A binder for this site on 50S ribosomal protein L30 faces a problem of mixed chemistry. Acidic and basic side chains sit close together on a mostly helical surface, with leucines, a tyrosine and a histidine among them, so a charge that suits one neighbor may repel the next.

The target sequence: MKDLKTALKDGKVTIGTSRTLKFLKLGKLKKVYTAVNCPSEIKDDIKHYSNLNEIPLVELKENNEEVGILCKKTFFISVLGI

The starting antibody Fv: VH: QVQLQQSRAELARPGASVKMSCKASGYTFTKDDIQWVKQRPGQALEWIGYIIPIAGNTKNNQKFKDKATLTADKSSSTAYMQLSSLTSDDSAVYYCARYGSRGSYWGQGTTLTVSS VL: DIVLTQSPAILSVTPGDSVSLSCRASQSISDYLHWYQQRSHESPRLLITYASRLASGIPSRFSGNGSGTDFTLNINSVETEDFGMYFCQQDSRLPLTFGGGTKLEIK

The predicted pose of the binder on its target:
């Protein structure tokens, strides 16, 4: 959570499923986060590639609406990366 | 409906090269990766590698590093595998499959026969 | 490379029997173990993901358990359509590897 707050302040957060999953597959993230209500298919892909690329996965307690608010966005966010 | 349609059976001579195709339909091609798997008759499956179509990057089994080359064409939603310097050990059925947690979509297989 | 050892190599049963197939990993793979069925002349078909999660469209007579190095596929009341090859596969570490398989055949 500290790492995510710092990255949000610095504007160094990858936001959204497609972009974050692409960077995760390429091994270009330090950490990946999923909202508690992240759809199971997406969560499975994130778990899969985070394990293969040895990138820490944090499952947030917040839902995708709350994550959107945390990121100061008007849309729901299921997946983030730093 | 998701489908992976593989190219027809190949007959090749030792020392030649072949290029097989795997055409995807029913989903956005760049959203999932494509893996390739070898199966010789009566033997277990061997993982060759996968390609990440959105970036063109691959992850390859070291055993196949100099044997198999994986590419993708986003415009035709088609993945390719080229096998080079063929020997009789390359005679097998080759499958493509969507790679990842959704991995229940396999192509029908392409049979390669290498004979003199 | 992570080696997956399946046993037995051949399992002969009568329809209606219940069976268990074993897969052992050479090192811990947590729950990154998946089970496939392959009937003669067909592509592999996913049965179980993450050791115990039944894949979509797979009958409930199939189940899986295990974690770490020891994994089991269970088939309750084998039906005639269940005969064929069964493979385990790991995706905990690259390269991805498959077990040698168990042939389920009619007694």
């Amino acid at each position: 959570m500290k790492d995510l707050k710092t990255a949000l302040k610095d504007g160094k957060v990858t936001i959204g499923t497609s972009r974050t999953l692409k960077f995760l597959k390429l091994g270009k993230l330090k950490k990946v986060y999923t909202a508690v209500n992240c759809p199971s298919e997406i969560k499975d892909d994130i778990k899969h590639y985070s394990n293969l690329n040895e990138i820490p996965l944090v499952e947030l307690k917040e839902n995708n609406e709350e994550v959107g608010i945390l990121c100061k966005k008007t849309f729901f966010i299921s997946v983030l990366g730093i | 409906q998701v489908q992976l349609q593989q190219s027809r059976a190949e007959l090749a001579r030792p020392g030649a090269s072949v290029k097989m195709s795997c055409k995807a339909s029913g989903y956005t091609f760049t959203k999932d990766d494509i893996q390739w798997v070898k199966q010789r008759p009566g033997q277990a499956l061997e993982w060759i590698g996968y390609i990440i179509p959105i970036a063109g990057n691959t992850k390859n089994n070291q055993k196949f590093k100099d044997k198999a080359t994986l590419t993708a064409d986003k415009s035709s939603s088609t993945a390719y595998m080229q096998l080079s310097s063929l020997t009789s050990d390359d005679s097998a059925v080759y499958y493509c499959a969507r790679y990842g947690s959704r991995g229940s979509y396999w192509g029908q297989g392409t049979t390669l026969t290498v004979s003199s | 490379d992570i080696v997956l050892t399946q046993s037995p190599a051949i399992l002969s049963v009568t329809p209606g029997d219940s069976v268990s197939l074993s897969c052992r990993a050479s090192q811990s793979i947590s729950d990154y173990l998946h089970w496939y069925q392959q009937r003669s002349h067909e592509s592999p078909r996913l049965l179980i993901t993450y050791a115990s999660r039944l894949a979509s469209g797979i009958p409930s007579r199939f189940s899986g358990n295990g974690s770490g190095t020891d994994f089991t596929l269970n088939i309750n009341s084998v039906e005639t359509e269940d005969f064929g090859m069964y493979f385990c596969q790991q995706d905990s570490r690259l390269p991805l590897t498959f077990g040698g398989g168990t042939k389920l055949e009619i007694k």

Antibody residues are marked HC (heavy chain) or LC (light chain) and numbered sequentially along each chain; unmarked residues belong to the target. Each round alters the best design so far, called the reference. All structures and binding effects here are predicted by computer, and none has been measured.

## Round 1: Light-chain loops

Q: LC Asp31 forms a salt bridge with Lys47, LC Arg93 grazes the target, and LC Leu94 rests against Leu52. What does LC Asp31Arg + LC Arg93Pro + LC Leu94Asp do?

A: The modelled interaction gets far weaker, so the start remains the reference. No reliable pose emerges. Plausibly, arginine repels Lys47 and aspartate suits the oily Leu52 poorly.

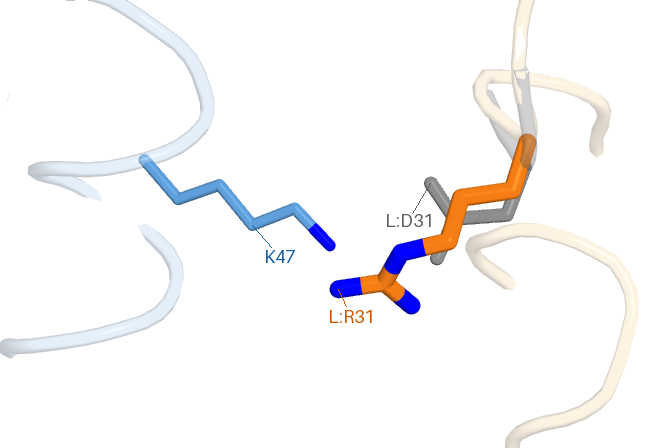
LC Asp31Arg near Lys47, overlaid on the earlier pose, with the old side chain gray, the new one orange and the target blue. Dashes in these pictures mark polar contacts in a single prediction; the text counts only contacts that most of the models share.

## Round 2: Around the target's aspartates

Q: HC Asp32 sits near the like-charged Asp45, LC Tyr50 touches Lys47, and LC Leu94 meets Leu52. How does HC Asp32Ser + LC Tyr50Trp + LC Leu94Ile fare?

A: It is expected to help, and becomes the reference. The tryptophan hydrogen-bonds to Asp44 and lies across Asp44, Lys47 and His48, while the isoleucine keeps Leu52. Broader packing and less repulsion may both contribute.

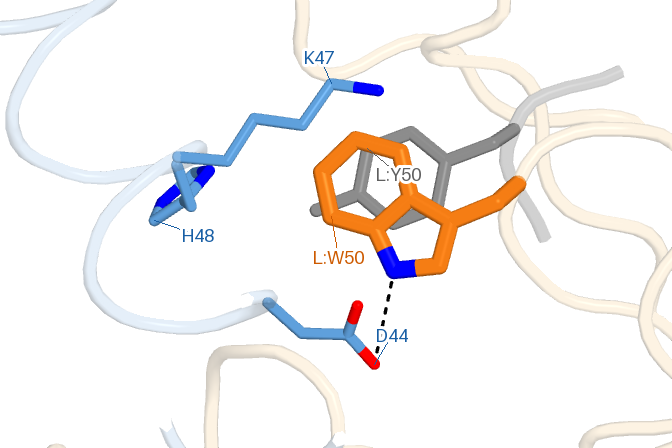
LC Tyr50Trp with Asp44, Lys47 and His48.

## Round 3: Lys47 and Asn51

Q: LC Asp31 pairs with Lys47, LC Tyr32 covers Lys47 and Asn51, and the LC Ser92 backbone bonds to Asn51. What about LC Asp31Gly + LC Tyr32His + LC Ser92Asp?

A: Predicted binding hardly moves, and the reference stays. The pose shifts and the Lys47 salt bridge goes, perhaps offset by new hydrogen bonds, including the histidine's to Asn51.

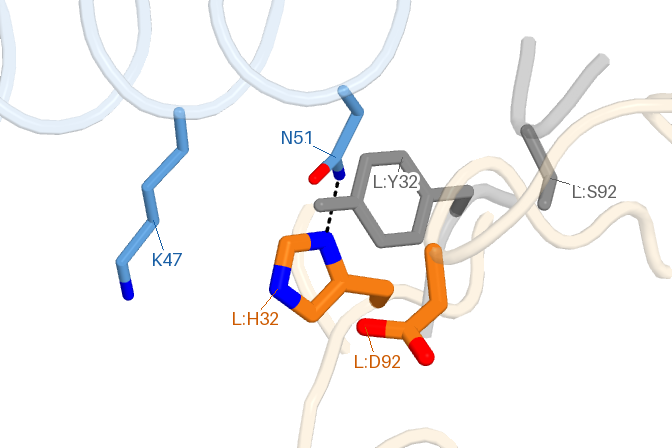
LC Tyr32His + LC Ser92Asp with Lys47 and Asn51.

## Round 4: The partners of His48

Q: HC Ala55 touches Leu26, while HC Tyr99 and LC Asp91 both hydrogen-bond to His48. What follows from HC Ala55Asp + HC Tyr99Phe + LC Asp91Arg?

A: The modelled interaction weakens, and the set is dropped. The phenylalanine only skims His48, the arginine's backbone bonds to Asn51, and salt bridges to Lys25 and Glu41 disappear. Placing a charge against Leu26 may also cost something.

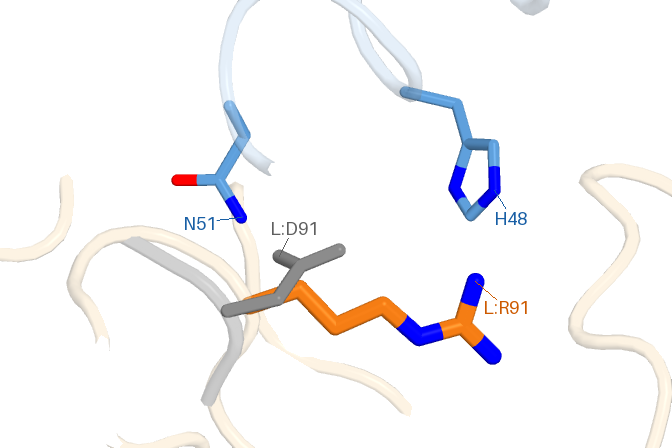
LC Asp91Arg with His48 and Asn51, the old binder overlaid on the new pose.

## Round 5: LC 91 alone

Q: LC Asp91, in CDR-L3, leans on His48 and bonds to it. What does LC Asp91Arg do by itself?

A: The modelled interaction gets far stronger, giving a new reference. The arginine hydrogen-bonds to His48 and, through its backbone, to Asn51. The pose shifts, and HC Asp33 trades its Lys25 salt bridge for His48, suggesting a better fit around that histidine. Round 4's loss therefore probably involved its heavy-chain replacements.

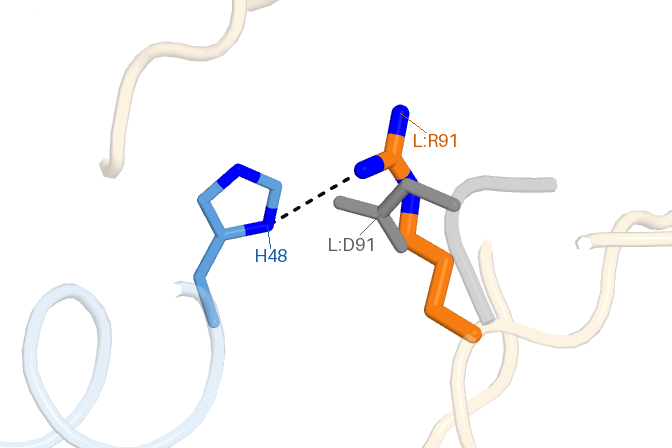
LC Asp91Arg beside His48.

## Round 6: Uncharged polar side chains

Q: HC Lys59 now pairs with Glu54, LC Trp50 covers Asp44, Lys47 and His48, and LC Arg91 bonds to His48 and Asn51. What comes of HC Lys59Tyr + LC Trp50Gln + LC Arg91Thr?

A: This set is expected to hurt and is discarded. The tyrosine bonds to Asn53 and the Lys25 backbone, but both smaller light-chain residues make only glancing contact, which likely outweighs that gain.

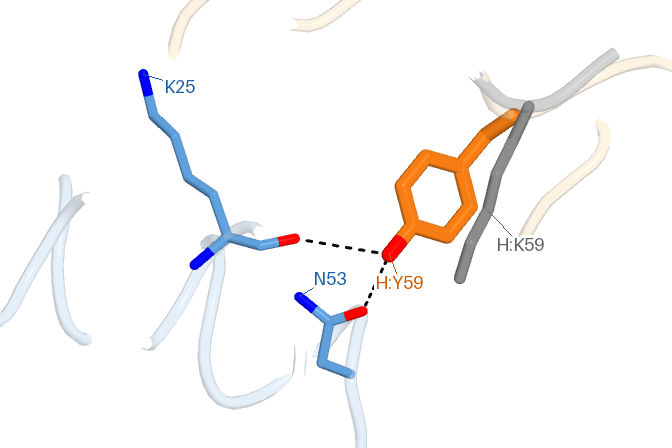
HC Lys59Tyr with Lys25 and Asn53, the old binder overlaid on the new pose.

## Round 7: HC 99 alone

Q: HC Tyr99, in CDR-H3, bonds to Asp45 and the Asp44 backbone and nestles against His48 and Tyr49. What is the effect of HC Tyr99Ile?

A: The prediction is essentially unchanged, so the reference holds. Isoleucine makes no lasting contact, which suggests that the tyrosine contributes less than its busy surroundings imply.

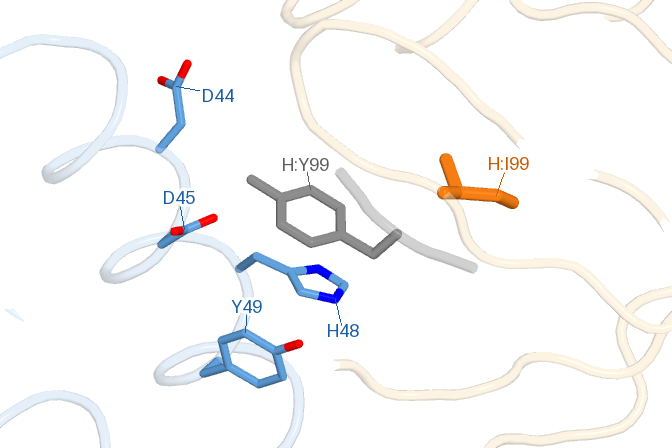
HC Tyr99Ile with Asp44, Asp45, His48 and Tyr49.

## Round 8: Heavy-chain rings

Q: HC Tyr50 contacts Leu52 and Asn53, HC Ile52 touches Tyr49, and HC Tyr99 bonds to Asp45. How about HC Tyr50Ala + HC Ile52Phe + HC Tyr99Arg?

A: Computed binding stays level, and nothing is kept. The phenylalanine packs more widely and the arginine forms a salt bridge with Asp45, but HC Asp33 loses its bonds to Tyr49. Gains and losses may cancel.

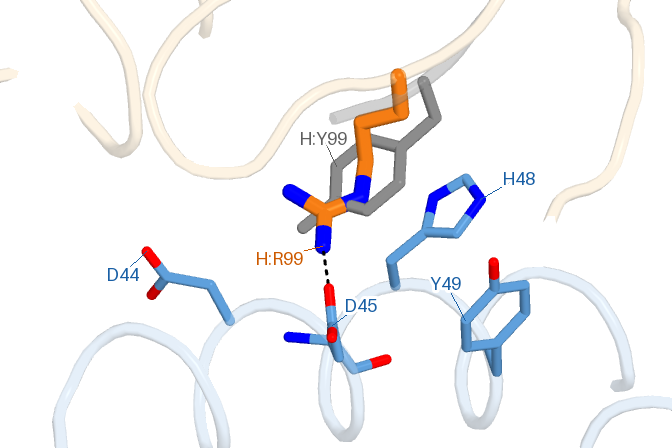
HC Tyr99Arg with Asp44, Asp45, His48 and Tyr49.

## Round 9: A hydroxyl in CDR-H2

Q: HC Tyr50 rests on Leu52 and hydrogen-bonds to its backbone and to Asn53. What happens when HC Tyr50Phe removes the hydroxyl?

A: The modelled interaction is about as strong, and the reference stands. The ring still meets Leu52, so the lost hydrogen bonds appear dispensable.

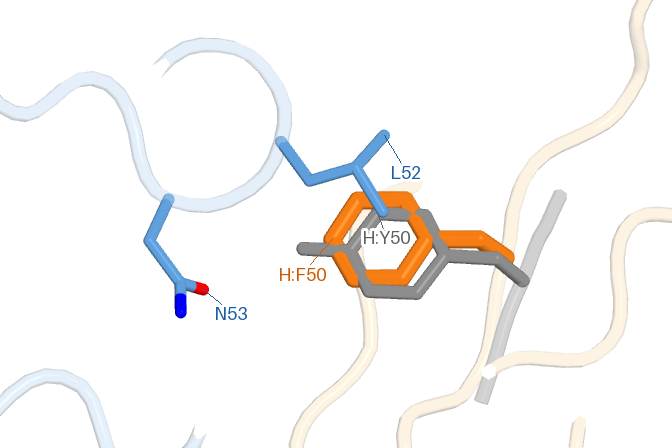
HC Tyr50Phe with Leu52 and Asn53.

## Round 10: Branched side chains

Q: The HC Lys31 backbone bonds to Lys25, while LC Trp50 and LC Arg91 bond to Asp44 and His48 respectively. Where does HC Lys31Ile + LC Trp50Val + LC Arg91Thr lead?

A: To a weaker modelled interaction, so it is set aside. The backbone bonds to Lys25 and Asn51 survive, but valine scarcely reaches Asp44 and threonine misses His48. Both are probably too short.

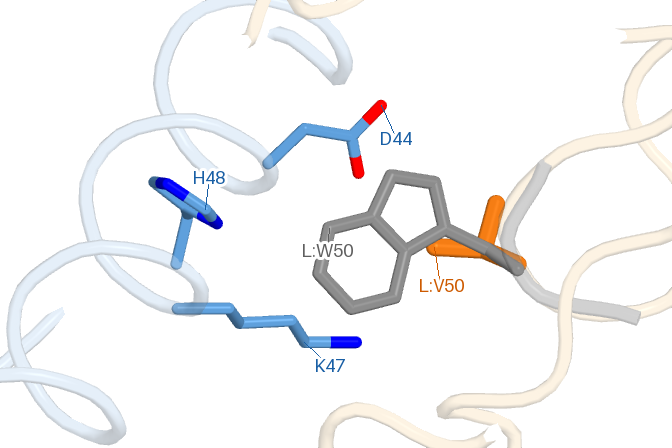
LC Trp50Val with Asp44, Lys47 and His48.

## Round 11: Aromatic exchanges

Q: HC Tyr50 contacts Leu52 and Asn53, HC Tyr99 bonds to Asp44 and Asp45, and LC Asp31 pairs with Lys47. What does HC Tyr50Trp + HC Tyr99Phe + LC Asp31Ser bring?

A: It is expected to hurt badly and is not kept. Tryptophan stays on Leu52, phenylalanine just brushes His48, and the Lys47 salt bridge vanishes. Similar losses were tolerated in rounds 3 and 7, so the contacts don't explain a drop this large.

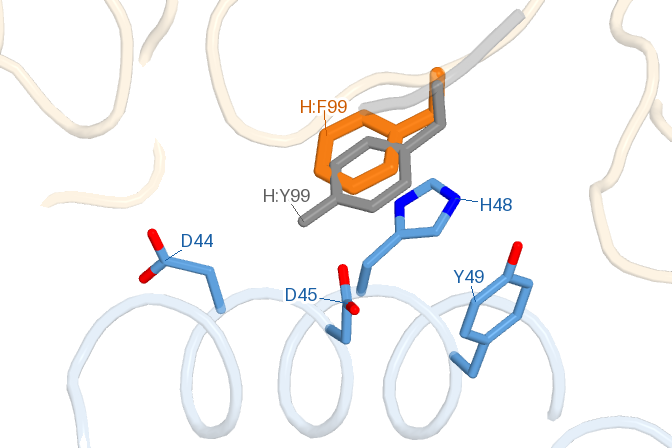
HC Tyr99Phe with Asp44, Asp45, His48 and Tyr49.

## Round 12: Size at HC 50

Q: HC Tyr50 sets its ring against Leu52 and bonds to Asn53. How does the smaller HC Tyr50Val compare?

A: Predicted binding is much the same, leaving the reference in place. Valine still reaches Leu52, so a modest nonpolar contact seems sufficient.

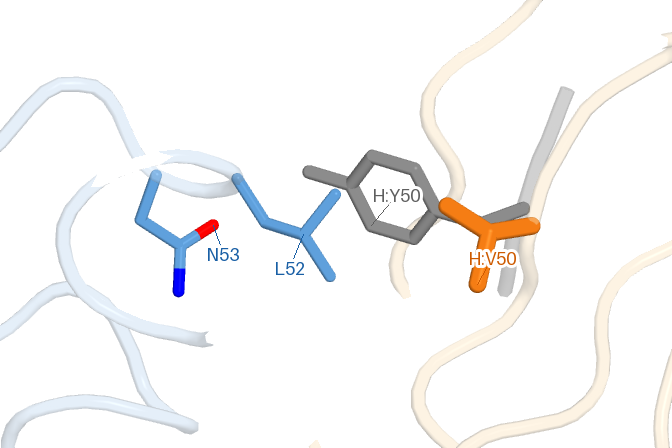
HC Tyr50Val with Leu52 and Asn53.

## Round 13: Heavy-chain charges

Q: HC Ile54 lies against Leu26, HC Ser101 skirts Glu41, Asp44 and Asp45, and LC Ser92 grazes Asn51. What results from HC Ile54Asp + HC Ser101Arg + LC Ser92Thr?

A: The modelled interaction gets weaker, and the reference is retained. Arginine gains a salt bridge with Asp45, but the new aspartate lets go of Leu26. Losing that nonpolar contact may cost more than the charge pair returns.

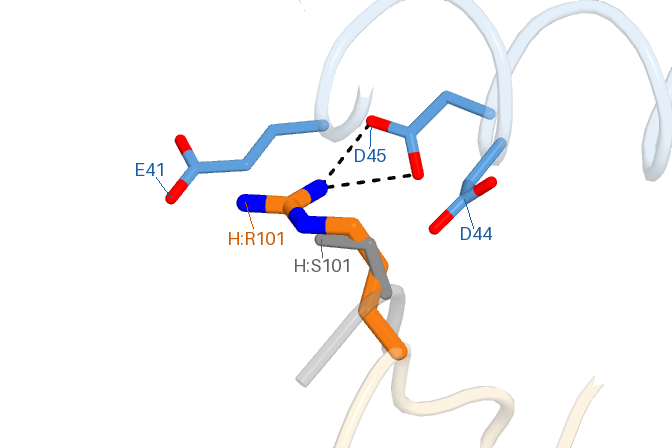
HC Ser101Arg with Glu41, Asp44 and Asp45.

## Round 14: LC 50 and LC 94

Q: HC Ile34 has no persistent target contact, LC Trp50 spans Asp44, Lys47 and His48, and LC Ile94 touches Leu52. What about HC Ile34Leu + LC Trp50Tyr + LC Ile94Glu?

A: A much weaker modelled interaction rules this set out. Tyrosine keeps Asp44 and Lys47, but glutamate nearly loses Leu52, and LC Arg91 no longer bonds to His48. As in round 1, an acid at LC 94 may be unwelcome near Leu52 and Glu54.

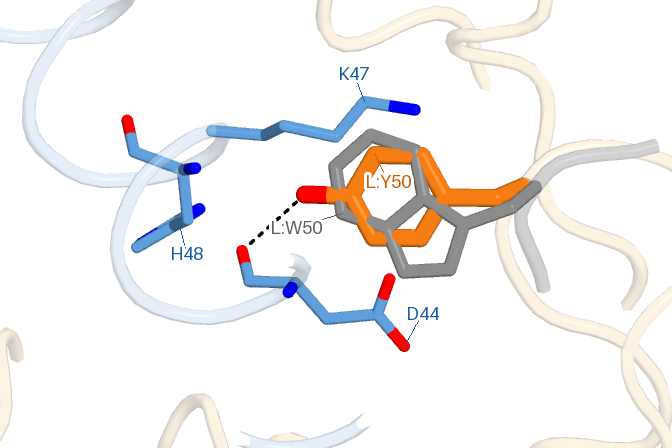
LC Trp50Tyr with Asp44, Lys47 and His48.

## Round 15: Heavy-chain tyrosines

Q: HC Tyr50 engages Leu52 and Asn53, HC Tyr99 contacts Asp44, Asp45, His48 and Tyr49, and LC Arg93 has no stable partner on the target. What does HC Tyr50Pro + HC Tyr99Ile + LC Arg93Lys do?

A: It is expected to help, and is carried forward. Proline keeps Leu52, while the other new residues make no steady contact. Elsewhere, HC Ile54 reaches Lys25 and LC Ile94 reaches Glu54. A subtle improvement in fit is possible, but no single replacement can take the credit.

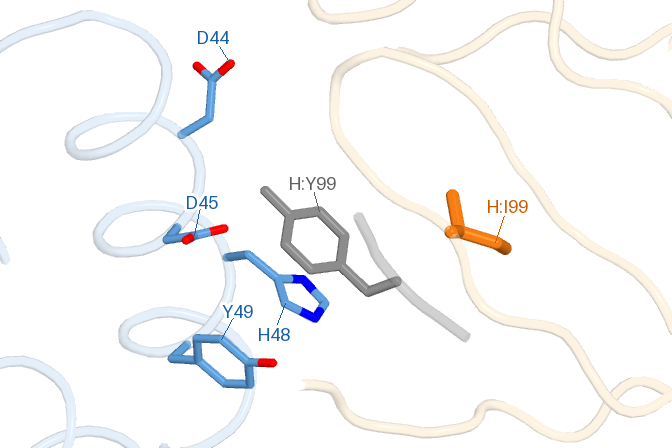
HC Tyr99Ile with Asp44, Asp45, His48 and Tyr49.

## What this target wants

The best design combines the replacements of rounds 2, 5 and 15, and its modelled interaction is far stronger than the start's.

Its sequence: VH: QVQLQQSRAELARPGASVKMSCKASGYTFTKSDIQWVKQRPGQALEWIGPIIPIAGNTKNNQKFKDKATLTADKSSSTAYMQLSSLTSDDSAVYYCARIGSRGSYWGQGTTLTVSS VL: DIVLTQSPAILSVTPGDSVSLSCRASQSISDYLHWYQQRSHESPRLLITWASRLASGIPSRFSGNGSGTDFTLNINSVETEDFGMYFCQQRSKIPLTFGGGTKLEIK

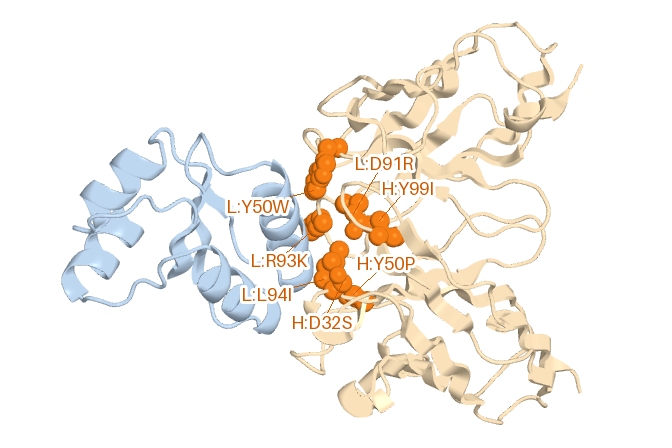
The final complex, with the target pale blue, the binder pale orange and side chains that differ from the start as orange spheres.

The predictions favor long or broad light-chain side chains along the target's helix. The clearest case is arginine at LC 91, bonded to His48, the only replacement that helps on its own. Tryptophan at LC 50, over Asp44 and Lys47, also looks valuable, although it is only ever changed in combination.

Around that center, HC Asp33 bonds to His48 and Tyr49, and opposite charges pair up: LC Asp31 with Lys47, LC Arg53 with Asp44, HC Arg102 with Glu41, and HC Lys59 with Glu54. The target's leucines appear to prefer nonpolar partners, at HC 54 and HC 55 for Leu26 and at HC 50 and LC 94 for Leu52. Neither HC 50 nor HC 99 needs its tyrosine.

The predictions disfavor acids at HC 54, HC 55 or LC 94, shrinking LC 50 and LC 91 together, and possibly phenylalanine at HC 99 or arginine at LC 31. Each of these warnings rests on combined replacements, so the individual culprits remain inferences.